# A minibinder against a Bacteroidota anti-sigma factor antagonist

The target is an anti-sigma factor antagonist from Bacteroidota.

Target sequence: MKVTITDHEDISVVEVSGDIDSKTAPEFEKNARLATDKSQKIAIDLTAVGFMSSAGLRVLLMVYRNIKGQNGKVVLVGVSEDIQDVMSTTGFINFFTIVDKLDEALVILKQD

Starting binder: SLSRAEAVRLFIRLMRVLFRKLPGPQREDDVLLFFQDLFRLMAEENGDGEGDFEFTEEEEEIFRRIYRRLSQ

This is the structural model for those sequences.
């Protein structure tokens, strides 16, 4: 698993590639916290993520709570159908805006 | 608002969809922690009793038994 943070003006993009499980979720969390510490506008690009365990879902929940506490915005990009099904069945999806492409997330995050 | 019975039903739905759609490795503690955090957040967003909800040790044991049964 690899995580990269890229800044687009005041927006931080956290790009993740590979599986997010109990072994890799700590690195995902560390980078997600770095992004939420420096920006109130976060895109998490999961386009290259095929599997996410509940440890990974906990990181998404932490991001939501941190950003909500800052009155910011978070957008998820490229969430696989299987991950979306888990989020939808539990109602977890209702806390997020999910888009297919990073460009769509950047448009949403530039709006005030 | 969310009740204790709703929490049990939601956990069973989570377990079933999680193993069906995300069949990779899971840790019992990670699943329980995610569920507790999720249920607490939903209670906060949906009404009264926000922010204070916490499962008892007896409730956690019920969830662990459900997890172990459904993960086999």
């Amino acid at each position: 698993m690899k995580v990269t943070i890229t800044d687009h003006e005041d927006i931080s993009v956290v790009e993740v590639s590979g599986d997010i499980d109990s072994k890799t979720a700590p690195e995902f969390e560390k980078n997600a916290r770095l992004a939420t510490d420096k920006s109130q506008k976060i895109a998490i690009d999961l386009t290259a993520v095929g599997f996410m365990s509940s440890a990974g879902l906990r990181v998404l929940l932490m991001v939501y709570r941190n950003i909500k506490g800052q009155n910011g915005k978070v957008v998820l990009v490229g969430v696989s159908e299987d991950i979306q099904d888990v989020m939808s069945t539990t109602g977890f999806i209702n806390f997020f805006t999910i888009v297919d492409k990073l460009d769509e997330a950047l448009v949403i995050l530039k709006q005030d | 608002s969310l009740s204790r019975a709703e929490a049990v039903r939601l956990f069973i739905r989570l377990m079933r969809v999680l193993f069906r759609k995300l069949p990779g490795p899971q840790r019992e503690d990670d699943v329980l922690l995610f569920f507790q955090d999720l249920f607490r957040l939903m209670a906060e967003e949906n009404g009264d009793g926000e922010g204070d909800f916490e499962f008892t040790e007896e409730e956690e044991e019920i969830f662990r038994r459900i997890y172990r049964r459904l993960s086999q």

Every structure and effect on binding described here is a computed estimate, and none has been measured.

## The second helix and the loop before it

Round 1 introduces P25I/F34A/L38Y/E44Y into the binder, and predicted binding is greatly reduced. In the parent, the best design so far, F34 lies against target S54, L57, R58, L61 and F92, with L38 also touching F92. Alanine cannot fill the space of that ring, and tyrosine at 44 cannot keep the salt bridge to target R65. The variant has no reliable placement, so these explanations are inferences from the parent.

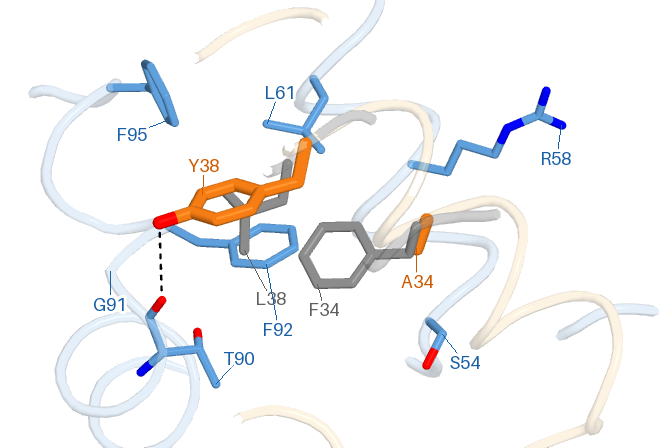
F34A and L38Y near target L61, F92 and F95, with old side chains in gray, new ones in orange and target residues in blue. Dashes in these pictures mark polar contacts in a single prediction; some don't hold up in repeat predictions, and the text doesn't count them.

Round 2 tries V17I/R27A/V31N/E45W, and predicted affinity falls sharply. The parent's E45 pairs with target K68 and touches F95, while its V17 rests on target V86 and T89. Tryptophan gives up the charge, and isoleucine needs more room than valine. With no trustworthy model of the complex, no single mutation can be blamed.

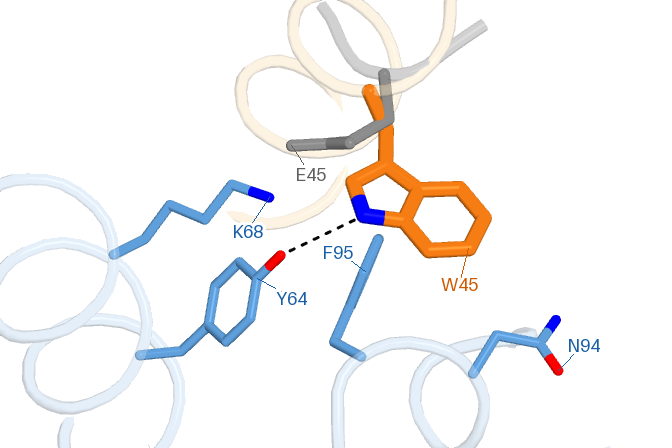
E45W beside target Y64, K68 and F95.

## The first helix and the adjoining loop

In round 3, K21H/R27T is predicted to impair binding. Binder K21, on the first helix, forms salt bridges with target D82 and D85. Histidine still touches both and hydrogen-bonds to D82, but the salt bridges disappear, as expected for a shorter, mostly neutral side chain. In the loop, T27 only grazes target S22, so either change could contribute.

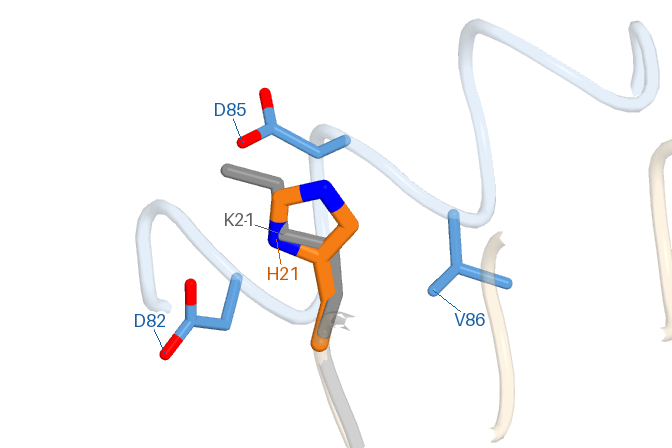
K21H next to target D82 and D85.

Round 4, L2I/V17S/L22F/R27D, ranks far lower. Serine at 17 keeps target T89 but loses V86, a nonpolar neighbor better suited to valine. Binder F22 touches the same target residues as leucine did, F51, D82, I83 and V86, although binder P25 loses its contact with F51. D27 makes only faint contact, and position 2 stays off the interface. Thinner hydrophobic packing is a plausible cause.

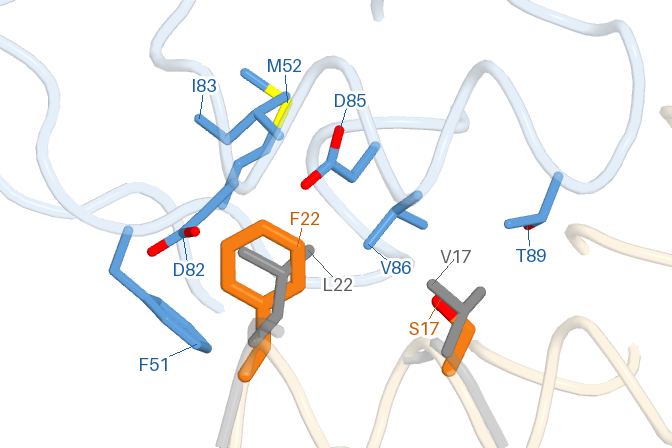
L22F and V17S among target F51, I83, V86 and T89.

Round 5 brings K21R/G24I/D30Y/F34W, with a steep drop in predicted affinity. Arginine preserves the charge at 21, but the other mutations add bulk where the parent's G24 skims target F51, its D30 meets A55 and its F34 already has close neighbors. Crowding is possible, though the variant's position is too uncertain to show it.

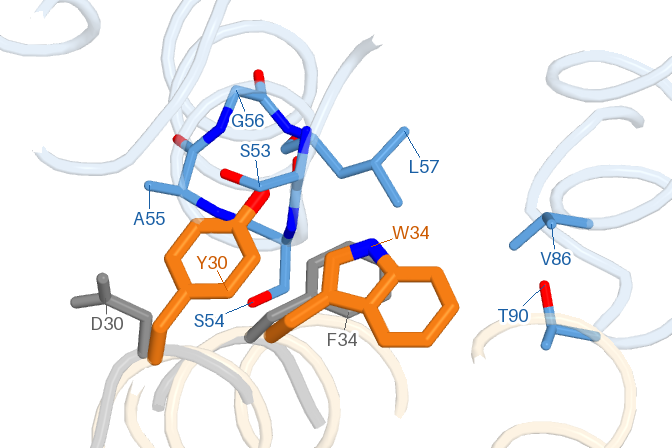
F34W and D30Y laid onto the parent's pose, near target S54, A55 and L57.

With V17W/R27N in round 6, predicted binding is again much reduced. Tryptophan touches target D85 and V86 but loses T89, and N27 hardly reaches target S22. Elsewhere, binder R13 leaves target T89, K21 stops packing against D82, and F34 loses F92. These scattered losses suggest that a large ring at 17 shifts the binder's seating.

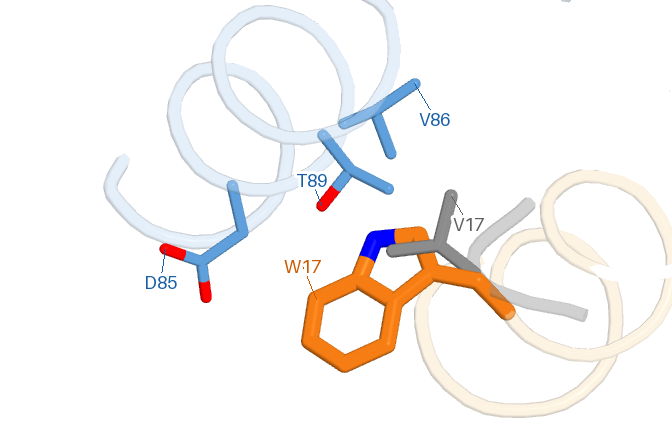
V17W against target D85, V86 and T89.

## Along the second helix

Round 7 makes L38H/E44D, which ranks lower than the parent. Histidine keeps leucine's contact with target F92 and adds a hydrogen bond to the backbone of T90, but it puts a polar ring beside a hydrophobic one. Aspartate at 44, one carbon shorter than glutamate, loses the salt bridge to target R65. The right charge apparently needs enough reach as well.

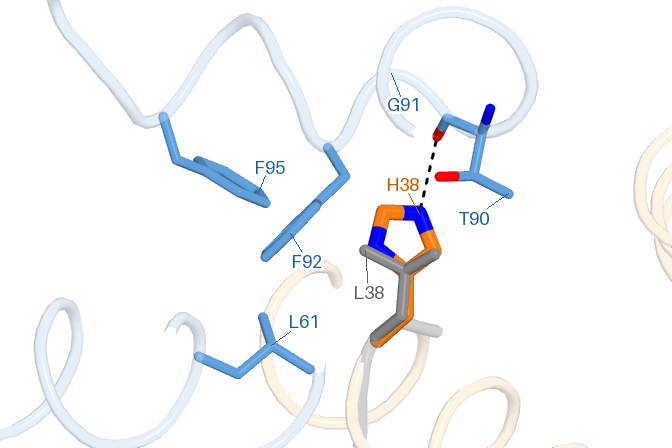
L38H beside target T90 and F92.

Round 8, F34I/L41G, is predicted to impair binding severely, and it yields no dependable pose. The parent's L41 covers target L61, Y64 and F95, extending the hydrophobic surface that F34 begins. Glycine removes that side chain and tends to loosen helices, while isoleucine is smaller than phenylalanine. The pair probably strips away too much packing.

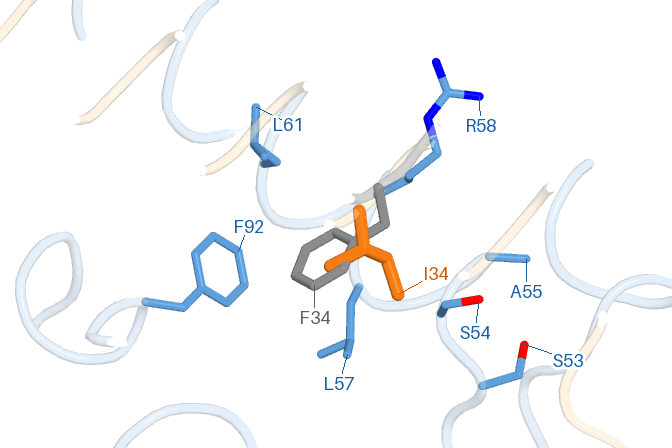
F34I laid onto the parent's pose, near target L57, R58, L61 and F92.

For R27K/D30A/E44D/E45Y in round 9, predicted affinity falls a long way. The parent's E44 and E45 pair with target R65 and K68, and here one is shortened and the other made neutral. Binder D30 loses its charge too. Weaker attraction to this basic face is a reasonable guess, but the binder cannot be placed well enough to check.

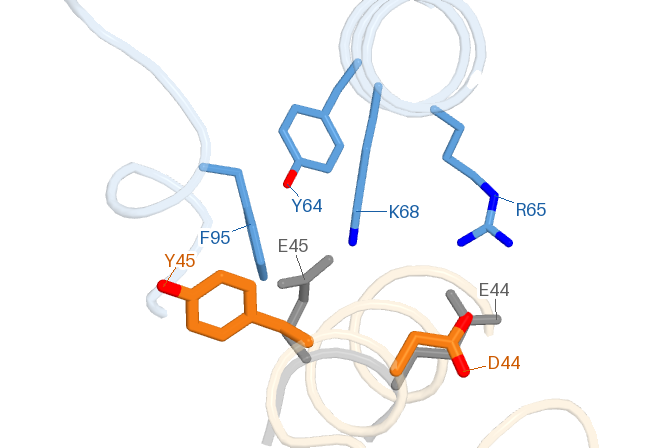
E45Y and E44D laid onto the parent's pose, by target Y64, R65 and K68.

Round 10 combines R13E/Q26A/D30N/F34H and ranks much lower, also without a credible pose. Alanine cannot make the hydrogen bonds that the parent's Q26 forms with target S54. Histidine at 34 would offer a polar ring to target L57, L61 and F92, and position 13 reverses its charge beside target T89. Any of these could matter.

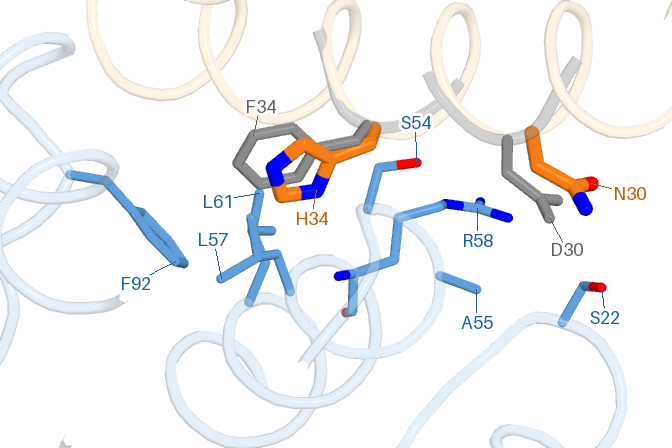
F34H and D30N laid onto the parent's pose, near target A55, L57, L61 and F92.

In round 11, P23S/V31F/L33E/E44D greatly reduces predicted binding. Binder E33 gains a salt bridge to target R58, but D44 loses the one to R65. F31 keeps its backbone hydrogen bond to target S54 without packing there as valine did, and S23, like proline, just brushes target F51. On the first helix, R13, V17 and K21 lose contacts with target T89, V86 and D82, respectively. The new charge pair evidently does not offset the rest.

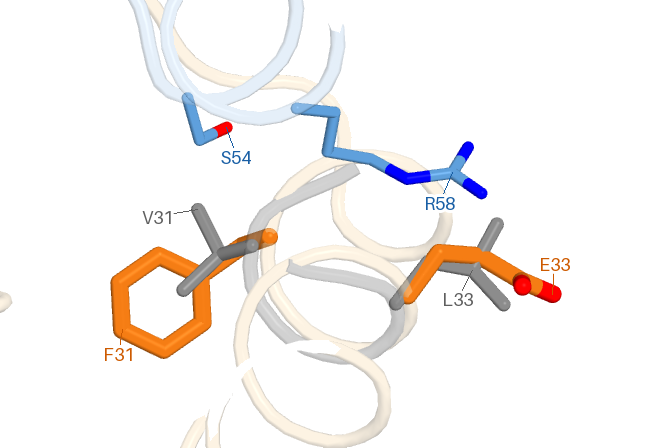
L33E and V31F beside target S54 and R58.

Round 12 tests L18E/D37Y, and the predicted loss of affinity is large. The parent's D37 pairs with target R58, a salt bridge tyrosine cannot form. Its L18 lightly touches target V86, where glutamate would bring charge to a nonpolar surface. Both mismatches are inferred, because the variant finds no convincing position.

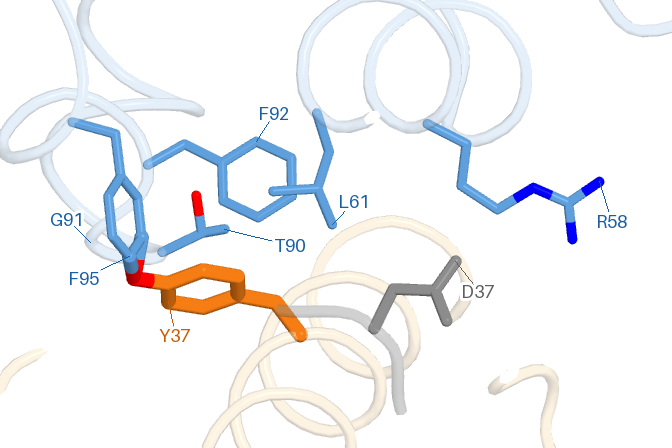
D37Y near target R58 and L61.

Round 13, D37E/L41N/M42F/E45L, ranks well below the parent. Binder E37 trades target R58 for R65 as its salt-bridge partner. Polar N41 loses target L61 and Y64, and L45 gives up the K68 salt bridge and most of its contact with F95. F42 keeps target F95 and adds G91, which seems poor compensation for the losses around it.

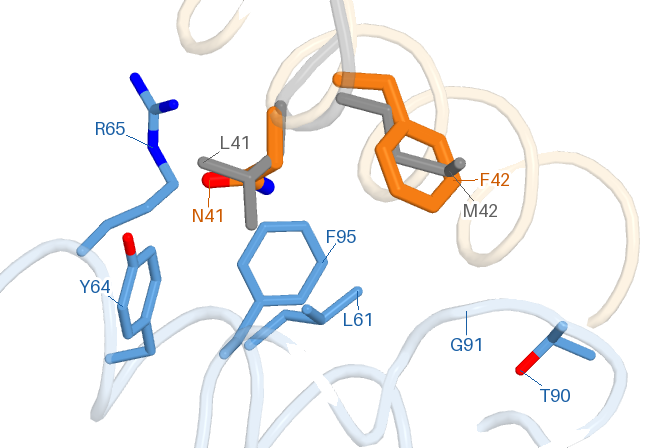
L41N and M42F among target L61, Y64, G91 and F95.

## The loop and target residues 21 to 58

Round 14 introduces P25D/L33A, and predicted binding is improved. Proline at 25 lay against target F51, whereas aspartate hydrogen-bonds to both the side chain and backbone of target S22, despite the nearby like charge of target D21. Binder A33 still touches target R58, as leucine did. The new hydrogen bonds are the likelier explanation, although neither mutation is tested alone. This design becomes the parent.

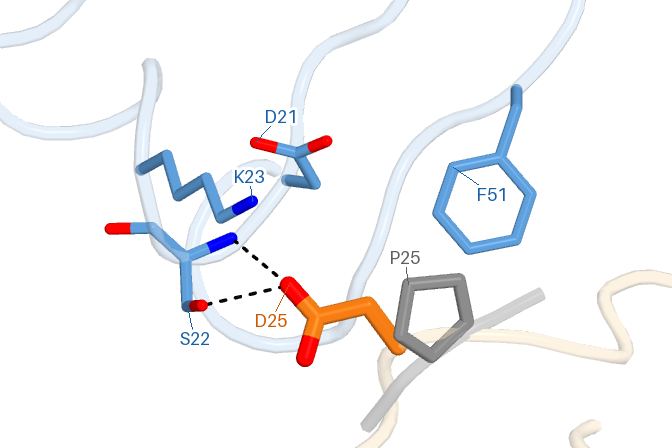
P25D near target D21, S22 and F51.

Round 15 applies R13K/L22H/Q26L/A33L to the new parent, and predicted affinity drops steeply. Histidine at 22 keeps only target F51, losing D82, I83 and V86. Leucine at 26 cannot hydrogen-bond to target S54 and leaves the interface, and binder D25 loses its bonds to target S22. K13 lacks arginine's hydrogen bond to the backbone of target T89, while the restored L33 still meets R58. The loop appears to lose its hydrophobic and polar anchors together.

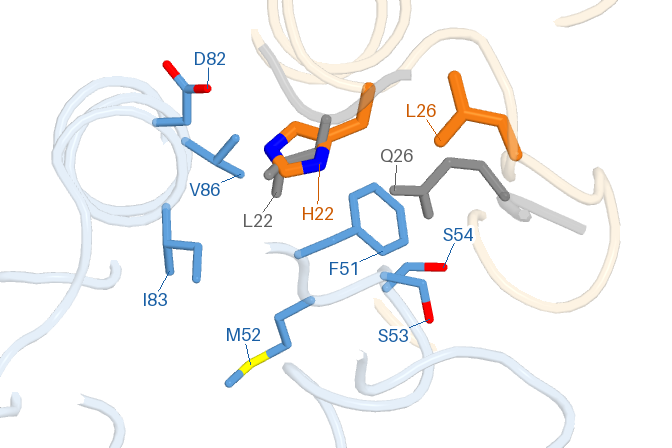
L22H and Q26L near target F51, S54, I83 and V86.

## The two helices at target R58 and T90

Round 16, L10M/L14G/D37E/I62T, is predicted to improve binding. Binder E37 keeps the salt bridge to target R58 and also reaches L61, while binder D30 now pairs with R58 too. M10 touches target T90 as leucine did. G14 barely meets it, but binder F35 gains contact with T90, perhaps using the vacated space. T62, on the third helix, is away from the interface. D37E also appeared in round 13 with a different partner and outcome, so its value may depend on its neighbors. All four mutations are carried forward.

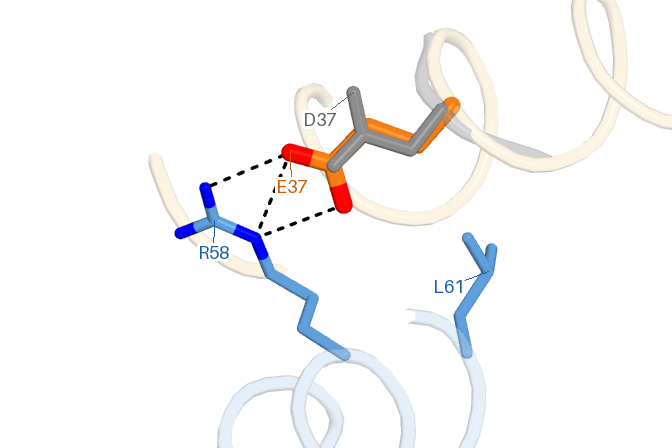
D37E beside target R58 and L61.

In round 17, M10L/G24I/F34V/E44D lowers predicted affinity. Valine at 34 touches target S54, L57 and R58 but no longer reaches L61 or F92. D44 loses target R65, and binder E37 switches to it from R58. I24 packs against target F51 and L10 keeps T90, which apparently does not make up for the shortened side chains. The parent is retained.

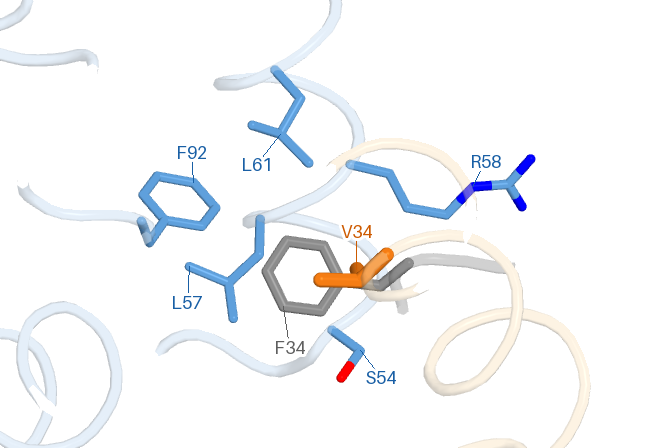
F34V among target L57, R58, L61 and F92.

## What this target wants from a binder

The best design comes from round 16 and carries L10M/L14G/P25D/L33A/D37E/I62T. It ranks higher than the start, and its interface is predicted with confidence.

Final binder: SLSRAEAVRMFIRGMRVLFRKLPGDQREDDVLAFFQELFRLMAEENGDGEGDFEFTEEEEETFRRIYRRLSQ

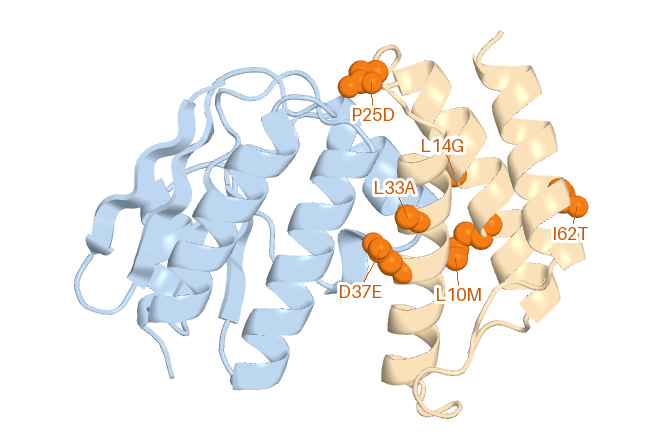
The final complex, with the target in pale blue, the binder in pale orange and side chains that differ from the start as orange spheres.

The predictions favor a hydrophobic face on the second helix, with binder F34, L38, L41 and M42 covering target L57, L61, Y64, F92 and F95. Every variant replacing F34 ranks lower, whether the substitute is smaller, larger or polar. Binder V17 and L22 form a second patch around target V86, where medium-sized aliphatic side chains are preferred.

Around these patches, the favored charges complement the target's. Binder K21 faces target D82 and D85, binder D30 and E37 face R58, and binder E44 and E45 reach R65 and K68. In the loop, D25 and Q26 supply hydrogen bonds to target S22 and S54, and R27 rests against S22. Positions 14 and 33 can be small.

The predictions argue against polar or truncated side chains in the hydrophobic patches, a bulky ring at 17, a shorter acid at 44, and loss of charge at 21, 37 or 45. Because every round changes several residues, these preferences are patterns across variants, and no single mutation's effect is isolated.